Student: The target is a rhodanese domain-containing protein, with this sequence: MHKISTKTLKKILLDNPNIHLIDVRTPIEFAFGHVPESINFPVEEINQFNFPKDDKYYFICHAGSRAKHACNQLQKRGYTNITHVTDGFSSWNGEVESGF

The starting antibody Fv, numbered sequentially along each chain, is: VH: DVQLQESGPSLVKPSQTLSLTCSVTGDSITEDLWSWIRKFPGNRLEYMGYVFYTGKVYYNPSLKSRISITRDTSKNQYYLDLNSVTTEDTATYYCANGVGEYWGQGTLVTVSA VL: DIVLTQSPATLSVTPGNSVSLSCRASQSVGLMMHWYQQKSHESPRLLIKYVDKLESGIPSRFRGRGRGTRFRLSINSVETEDFGMYFCQQDRTIPPTFGGGTKLEIK

Predicted starting complex, target first:
Amino acid sequence: MHKISTKTLKKILLDNPNIHLIDVRTPIEFAFGHVPESINFPVEEINQFNFPKDDKYYFICHAGSRAKHACNQLQKRGYTNITHVTDGFSSWNGEVESGF
Amino acid sequence: DVQLQESGPSLVKPSQTLSLTCSVTGDSITEDLWSWIRKFPGNRLEYMGYVFYTGKVYYNPSLKSRISITRDTSKNQYYLDLNSVTTEDTATYYCANGVGEYWGQGTLVTVSA
Amino acid sequence: DIVLTQSPATLSVTPGNSVSLSCRASQSVGLMMHWYQQKSHESPRLLIKYVDKLESGIPSRFRGRGRGTRFRLSINSVETEDFGMYFCQQDRTIPPTFGGGTKLEIK
């Protein structure tokens, strides 16, 4: 499992906006604001995550703990290219998109 | 322990503004999502709106033109203003954290002439 | 808005018997379904989060199950303190919505 900060994530998104960024916060949290182009997949539903195992995924939550849990669960299920965004959305200072 | 308490008038006249305060102790209002919820006669519950930990607000579209939610982080309080009330706004008003783990005791507000 | 339909509206039970309360969503809410109890003159009390996760201090006789659009709350061996209103609530979409409630009363 790889680890990056939101500062590094911001640089990665500037270079490649099409990465698979998974936001494991609640739908309400996501609606209030999220990194543009991220996909909401709440940690409580992580057992239903069935995206292709050979792709690269980045996981973010509010402060890091939910994303760490999601990453650990998916590693046990054979996902090998997983990156944990350790400081979470609370440290994000880039563009924010909302669902309302 | 987190505690919430609603305060404000129990009687409001039609066309006036209903104003309530939620006082929060045991947690900072900048650390969670905080809501106003009301229960009508007949047991119907409605989420009125939220203030997010960034200070951003969401209002139920059914109330959007009439509702305002604000906060004062120095007092650890957040507020509800509901404009142009009618008798249909008679309800028990609750404040709660966003996941519903903590609720205030509720305050009955009656709207009548 | 997602409409939650609870049934029955009223459920009469003799203490010691078991009951099951239904909640149906107008569209899928996944696992974003929660249950509250409200007794007379009290605030709502969160019983169960995310379908089946009991809150701290909630007796093990309460059990939730379901997914998607169909959910149930079960109470094994109802006790006298269990009488009151029960509400389901979804937060998959904003605004979050409540069901109309089931009143659990003594037979």

Tutor: All the structures and changes in binding here are predictions, not measurements.

Student: How does the VH F52Y mutant fare against the target, compared with the starting design?

Tutor: It is predicted to fare far worse. With or without the added hydroxyl, this CDR-H2 ring lies against target Glu29 and Phe32. Elsewhere, VL Arg92 loses contact with target Pro27, but that hardly explains so large a drop. The starting design remains the parent sequence.

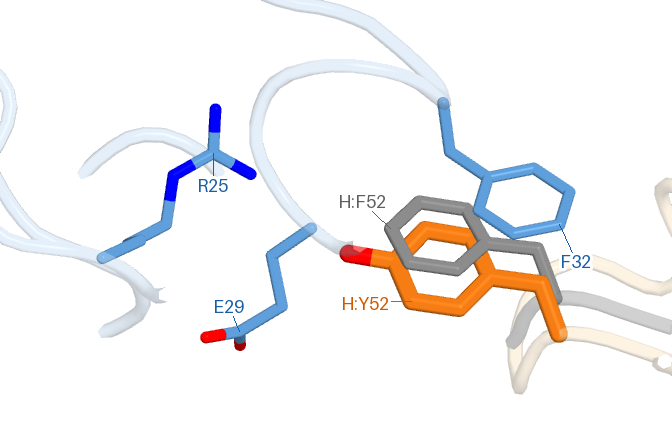
VH F52Y near target Arg25, Glu29 and Phe32, with the old side chain gray, the new one orange and the target's residues blue. Dashes in these pictures mark polar contacts in a single prediction; the text goes by what most predictions agree on, which may be fewer bonds.

Student: Is VL Y50M bad news for binding?

Tutor: Yes, predicted binding suffers badly. Methionine in CDR-L2 meets target Glu44, as tyrosine does. VH Tyr50 gains contact with target Ile28, while VL Arg92 leaves target Pro27. A flexible chain may be a poor substitute for the broad ring, and the swap is dropped.

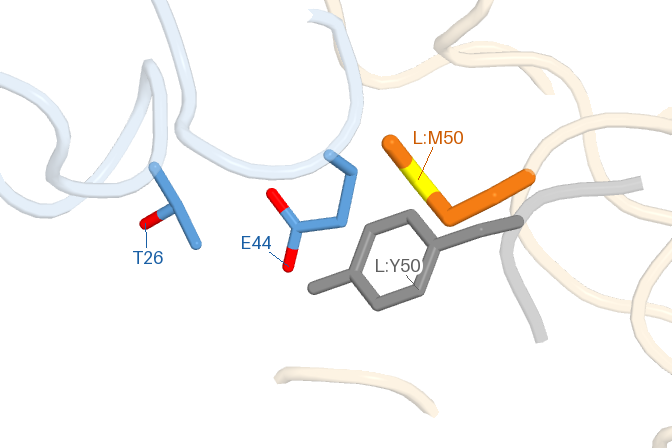
VL Y50M beside target Thr26 and Glu44.

Student: How would VH Y58Q with VL T93N change engagement with the target?

Tutor: They greatly weaken modelled engagement, so neither stays. VH Gln58 keeps target Phe32 and hydrogen-bonds to the backbone of Ala31, but gives up the tyrosine's contact with Phe100. VH Lys56 also comes off target Phe32. In CDR-L3, VL Thr93 only grazes target Ile28, and asparagine grazes that and Phe100. Losing the ring is a plausible cause, though the swaps aren't separated.

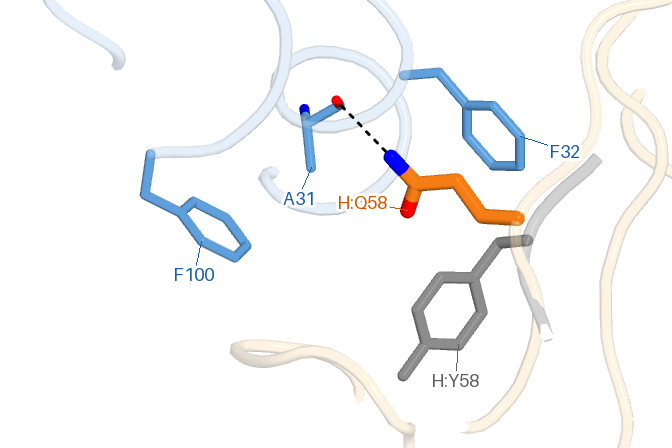
VH Y58Q with target Ala31, Phe32 and Phe100.

Student: How does VL D91Y compare with the parent sequence?

Tutor: It fares far worse in the prediction. The CDR-L3 aspartate rests against target Ile28, whereas the tyrosine can't be placed reliably. Perhaps the ring has no room, but there are no dependable contacts to confirm that. Aspartate stays.

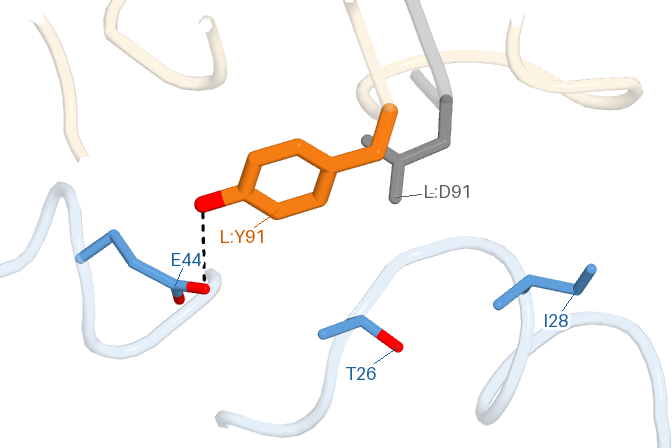
VL D91Y near target Thr26, Ile28 and Glu44.

Student: Is pairing VH F52Y with VH Y58I bad news?

Tutor: Yes, computed binding falls steeply, and the pair is discarded. VH Tyr52 keeps target Glu29 and Phe32 and adds a hydrogen bond to Arg25. VH Ile58 touches target Ala31 and Phe32 but doesn't reach Phe100. Since VH F52Y alone does badly in this parent sequence, we can't single out the isoleucine.

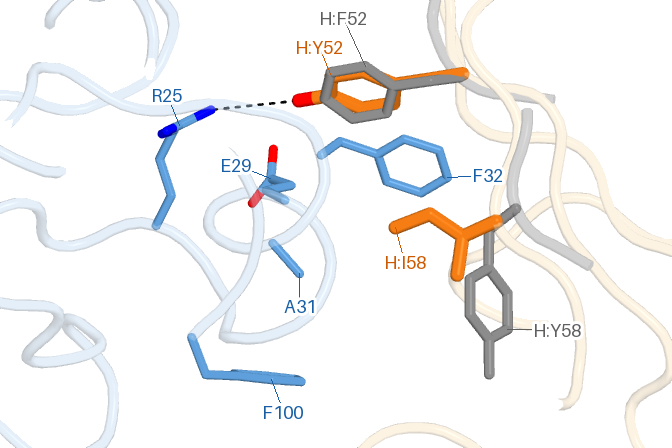
VH F52Y and Y58I among target Arg25, Glu29, Ala31, Phe32 and Phe100.

Student: What would VH Y58W do to engagement?

Tutor: It strengthens predicted engagement. Like tyrosine, tryptophan at this CDR-H2 position lies against target Phe32 and Phe100, and VL Ile94 now reaches that same Phe32. The larger ring system probably covers the two nonpolar phenyl rings more fully. This mutant becomes the parent sequence.

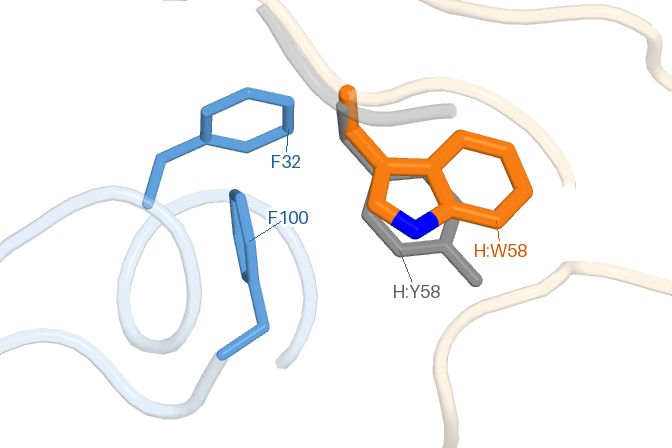
VH Y58W beside target Phe32 and Phe100.

Student: How does VL M32T fare against that new parent sequence?

Tutor: Far worse, by prediction. The CDR-L1 methionine spans target Pro27, Pro42 and Glu45, while threonine merely brushes Pro27 and Glu45. VL Leu31 loses its backbone hydrogen bond to target Glu45, VL Arg92 leaves target Pro27, and VH Lys56 leaves target Phe100. New contacts from VL Leu31 to target Gln48, and from VL Tyr50 to target Pro42 and Glu45, apparently don't compensate. Threonine seems too short and polar for the prolines, so methionine stays.

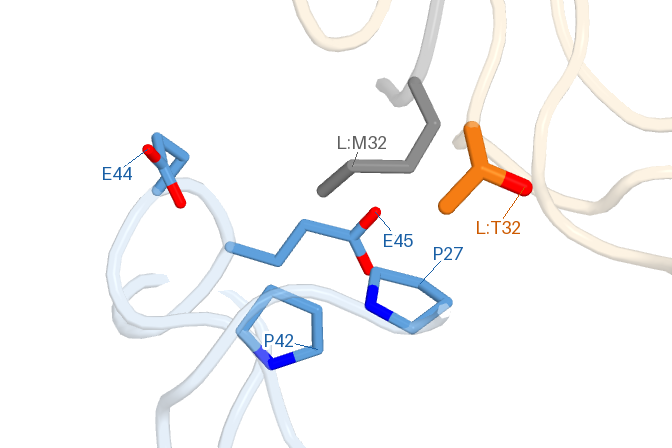
VL M32T with target Pro27, Pro42, Glu44 and Glu45.

Student: Is VL Y50Q plus VL T93E bad news for binding?

Tutor: Yes, binding is expected to suffer greatly, and neither is kept. VL Gln50 still meets target Glu44, and VL Glu93 skims target Ile28 as threonine does. VH Lys56 loses its hydrogen bond to target Ser98. Removing the ring could hurt, as could adding negative charge near a glutamate-rich surface, but the contacts don't settle it.

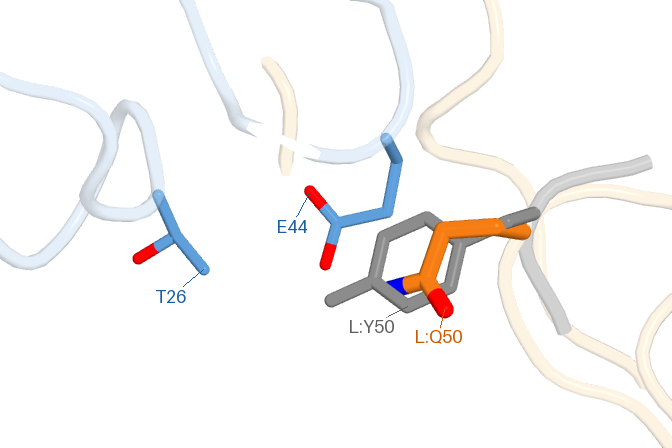
VL Y50Q beside target Thr26 and Glu44.

Student: With VH Trp58 in place, how would VH F52Y change engagement?

Tutor: It leaves computed engagement about unchanged. The tyrosine keeps target Phe32 but not Glu29. VH Tyr53 loses hydrogen bonds to target Arg25 and His62, and VH Lys56 loses its bond to target Ser98. Those losses don't explain why the swap is now tolerated, but its effect evidently depends on the surrounding sequence. The parent sequence keeps phenylalanine.

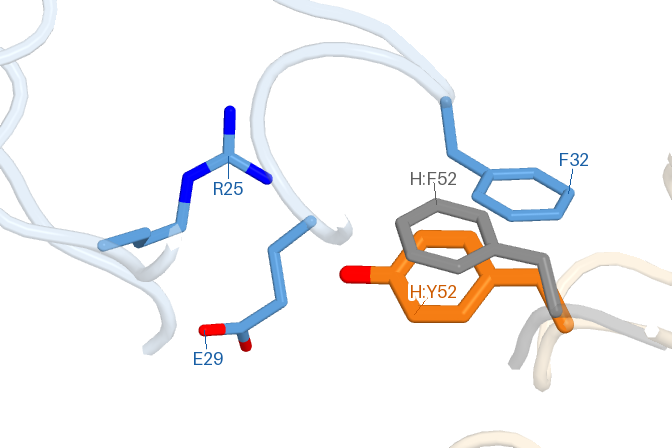
VH F52Y near target Arg25, Glu29 and Phe32.

Student: How does the VH Y50I mutant fare?

Tutor: It is predicted to fare better. Isoleucine in CDR-H2 preserves the tyrosine's contact with target Phe32, and VH Lys56 gains a hydrogen bond to that residue's backbone. A compact nonpolar side chain may let the loop settle more comfortably around the target's ring. VH Ile50 joins VH Trp58 in the parent sequence.

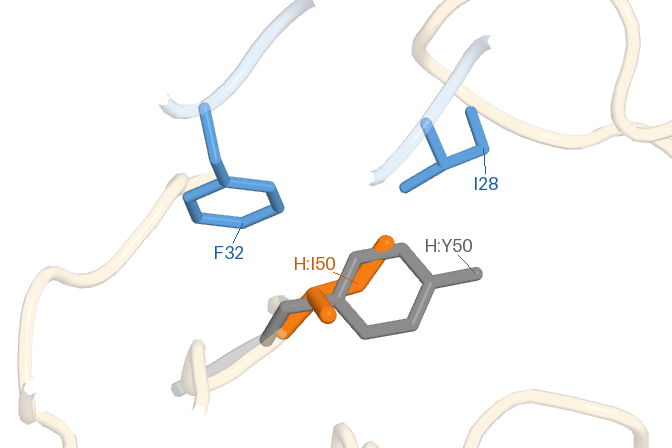
VH Y50I with target Ile28 and Phe32.

Student: Is VH F52Y together with VL I94L bad news?

Tutor: No, good news: predicted binding rises, and both are carried forward. VH Tyr52 stays on target Phe32 and trades contact with Glu29 for a hydrogen bond to Arg25, which a phenylalanine side chain can't make. In CDR-L3, VL Leu94 keeps target Ile28 and Phe100 but lets go of Phe32, which VH Leu33 also leaves. The hydrogen bond or leucine's shape may help, but neither swap is isolated here, and the same bond appears in the poorly performing mutant with VH Ile58.

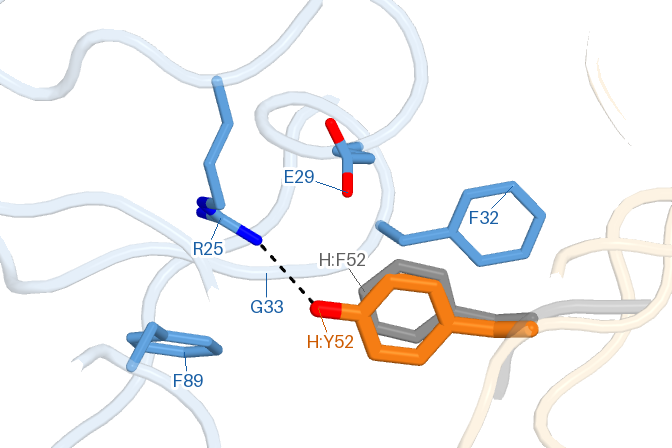
VH F52Y among target Arg25, Glu29, Phe32, Gly33 and Phe89.

Student: How would VL T93L affect engagement?

Tutor: Modelled engagement stays about the same. Leucine, like threonine, scarcely reaches target Ile28, so its extra nonpolar surface probably has little to cover. The parent sequence is unchanged.

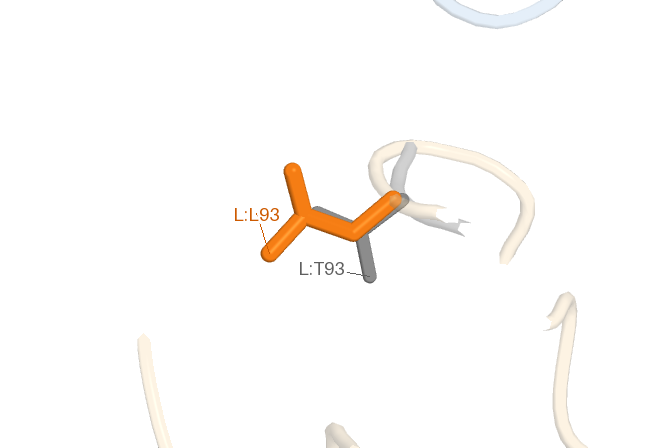
VL T93L, with no target residue close enough to be drawn.

Student: How does VH Y52R compare with the parent sequence?

Tutor: It fares worse in the prediction. Arginine keeps touching target Phe32 and hydrogen-bonds to its backbone, but the bond to target Arg25 disappears. VH Leu33 shifts from target Glu29 to Phe32, and VH Tyr53 loses both its packing and its hydrogen bond with that glutamate. A positive charge near target Arg25 may also be unwelcome. Tyrosine stays.

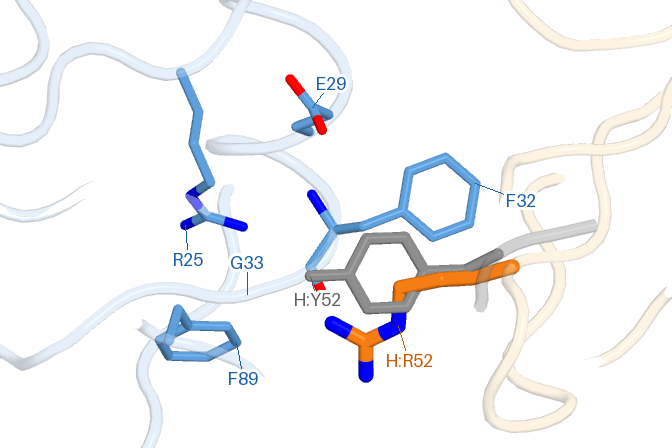
VH Y52R among target Arg25, Glu29, Phe32, Gly33 and Phe89.

Student: Is VH Y53R with VL M32I bad news for binding?

Tutor: Yes, computed binding suffers, so both are dropped. In CDR-H2, VH Arg53 replaces the tyrosine's hydrogen bond and packing at target Glu29 with a salt bridge, and adds a hydrogen bond to target His62 while still lying against it. VL Ile32 keeps methionine's partners. However, VH Lys56 loses its bond to the backbone of target Phe32, VL Arg92 leaves target Pro27, and VH Leu33 moves from target Glu29 to Phe32. These shifts may outweigh the salt bridge, though either swap could be responsible.

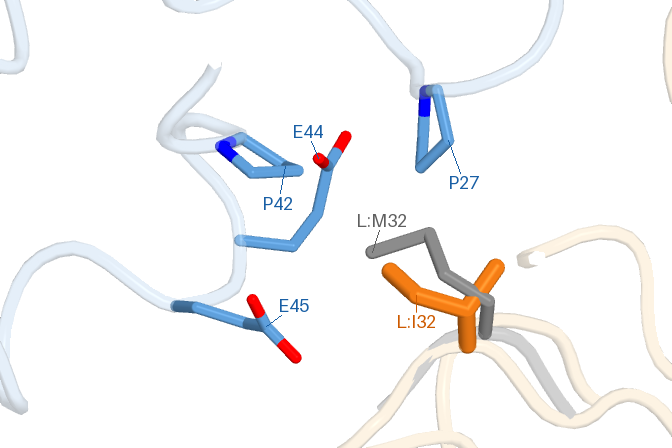
VL M32I with target Pro27, Pro42, Glu44 and Glu45.

Student: What would VH I50Y do to engagement?

Tutor: It weakens predicted engagement, so isoleucine stays. The restored tyrosine touches target Ile28 as well as Phe32, and VH Leu33 regains target Phe32, but VH Leu33 and VH Tyr53 both lose hold of target Glu29. Isoleucine is thus favored in both backgrounds, perhaps because the bulkier ring disturbs its neighbors' fit.

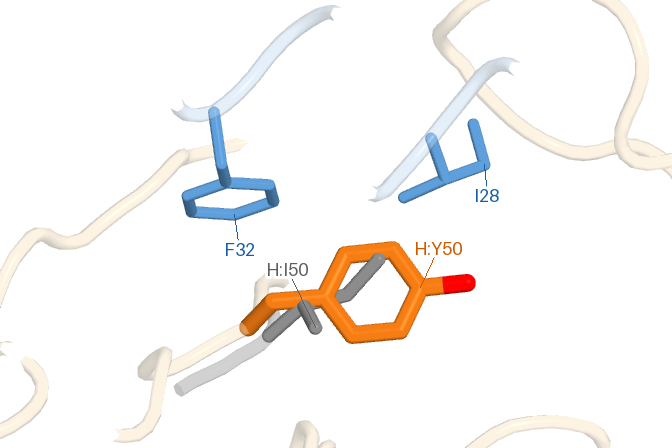
VH I50Y beside target Ile28 and Phe32.

Student: Which design comes out best overall?

Tutor: The one carrying VH Y50I, F52Y and Y58W with VL I94L. It is predicted to bind far better than the start, and its interface is modelled with confidence: VH: DVQLQESGPSLVKPSQTLSLTCSVTGDSITEDLWSWIRKFPGNRLEYMGIVYYTGKVWYNPSLKSRISITRDTSKNQYYLDLNSVTTEDTATYYCANGVGEYWGQGTLVTVSA VL: DIVLTQSPATLSVTPGNSVSLSCRASQSVGLMMHWYQQKSHESPRLLIKYVDKLESGIPSRFRGRGRGTRFRLSINSVETEDFGMYFCQQDRTLPPTFGGGTKLEIK

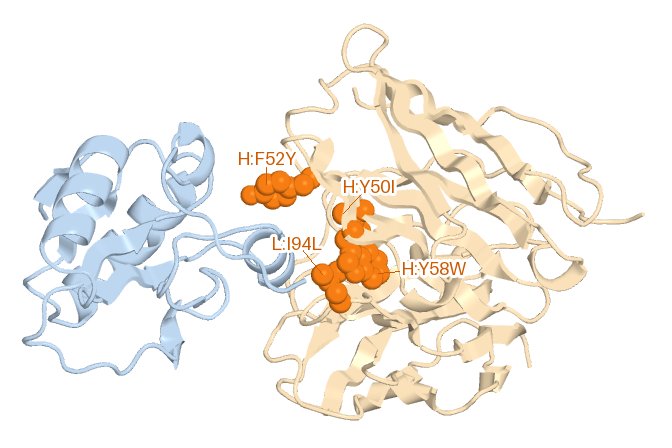
The whole final complex, with the target pale blue, the binder pale orange and the side chains that differ from the start as orange spheres.

Student: So what does this target want from a binder?

Tutor: The predictions favor nonpolar cover for target Ile28, Phe32 and Phe100: a large aromatic at VH 58, a compact aliphatic at VH 50, and leucine at VL 94 when paired with VH Tyr52, which hydrogen-bonds to target Arg25. The favored design also keeps hydrogen bonds from VH Tyr53 to target Glu29, and from VH Lys56 to target Ser98 and the Phe32 backbone.

On the VL side, they favor a long nonpolar Met32 across target Pro27 and Pro42, Tyr50 against target Glu44, and the small Asp91 by target Ile28. VL Leu31 and Arg92 hold target Glu45, though neither is varied, and VL 93 appears peripheral.

The predictions argue against threonine at VL 32, a bulky ring at VL 91 or VH 50, arginine at VH 52, and removing the ring at VL 50. Mutants lacking a ring at VH 58 also do poorly, though each carries another swap. A new hydrogen bond or salt bridge doesn't guarantee better predicted binding, so judge each swap in the sequence that carries it.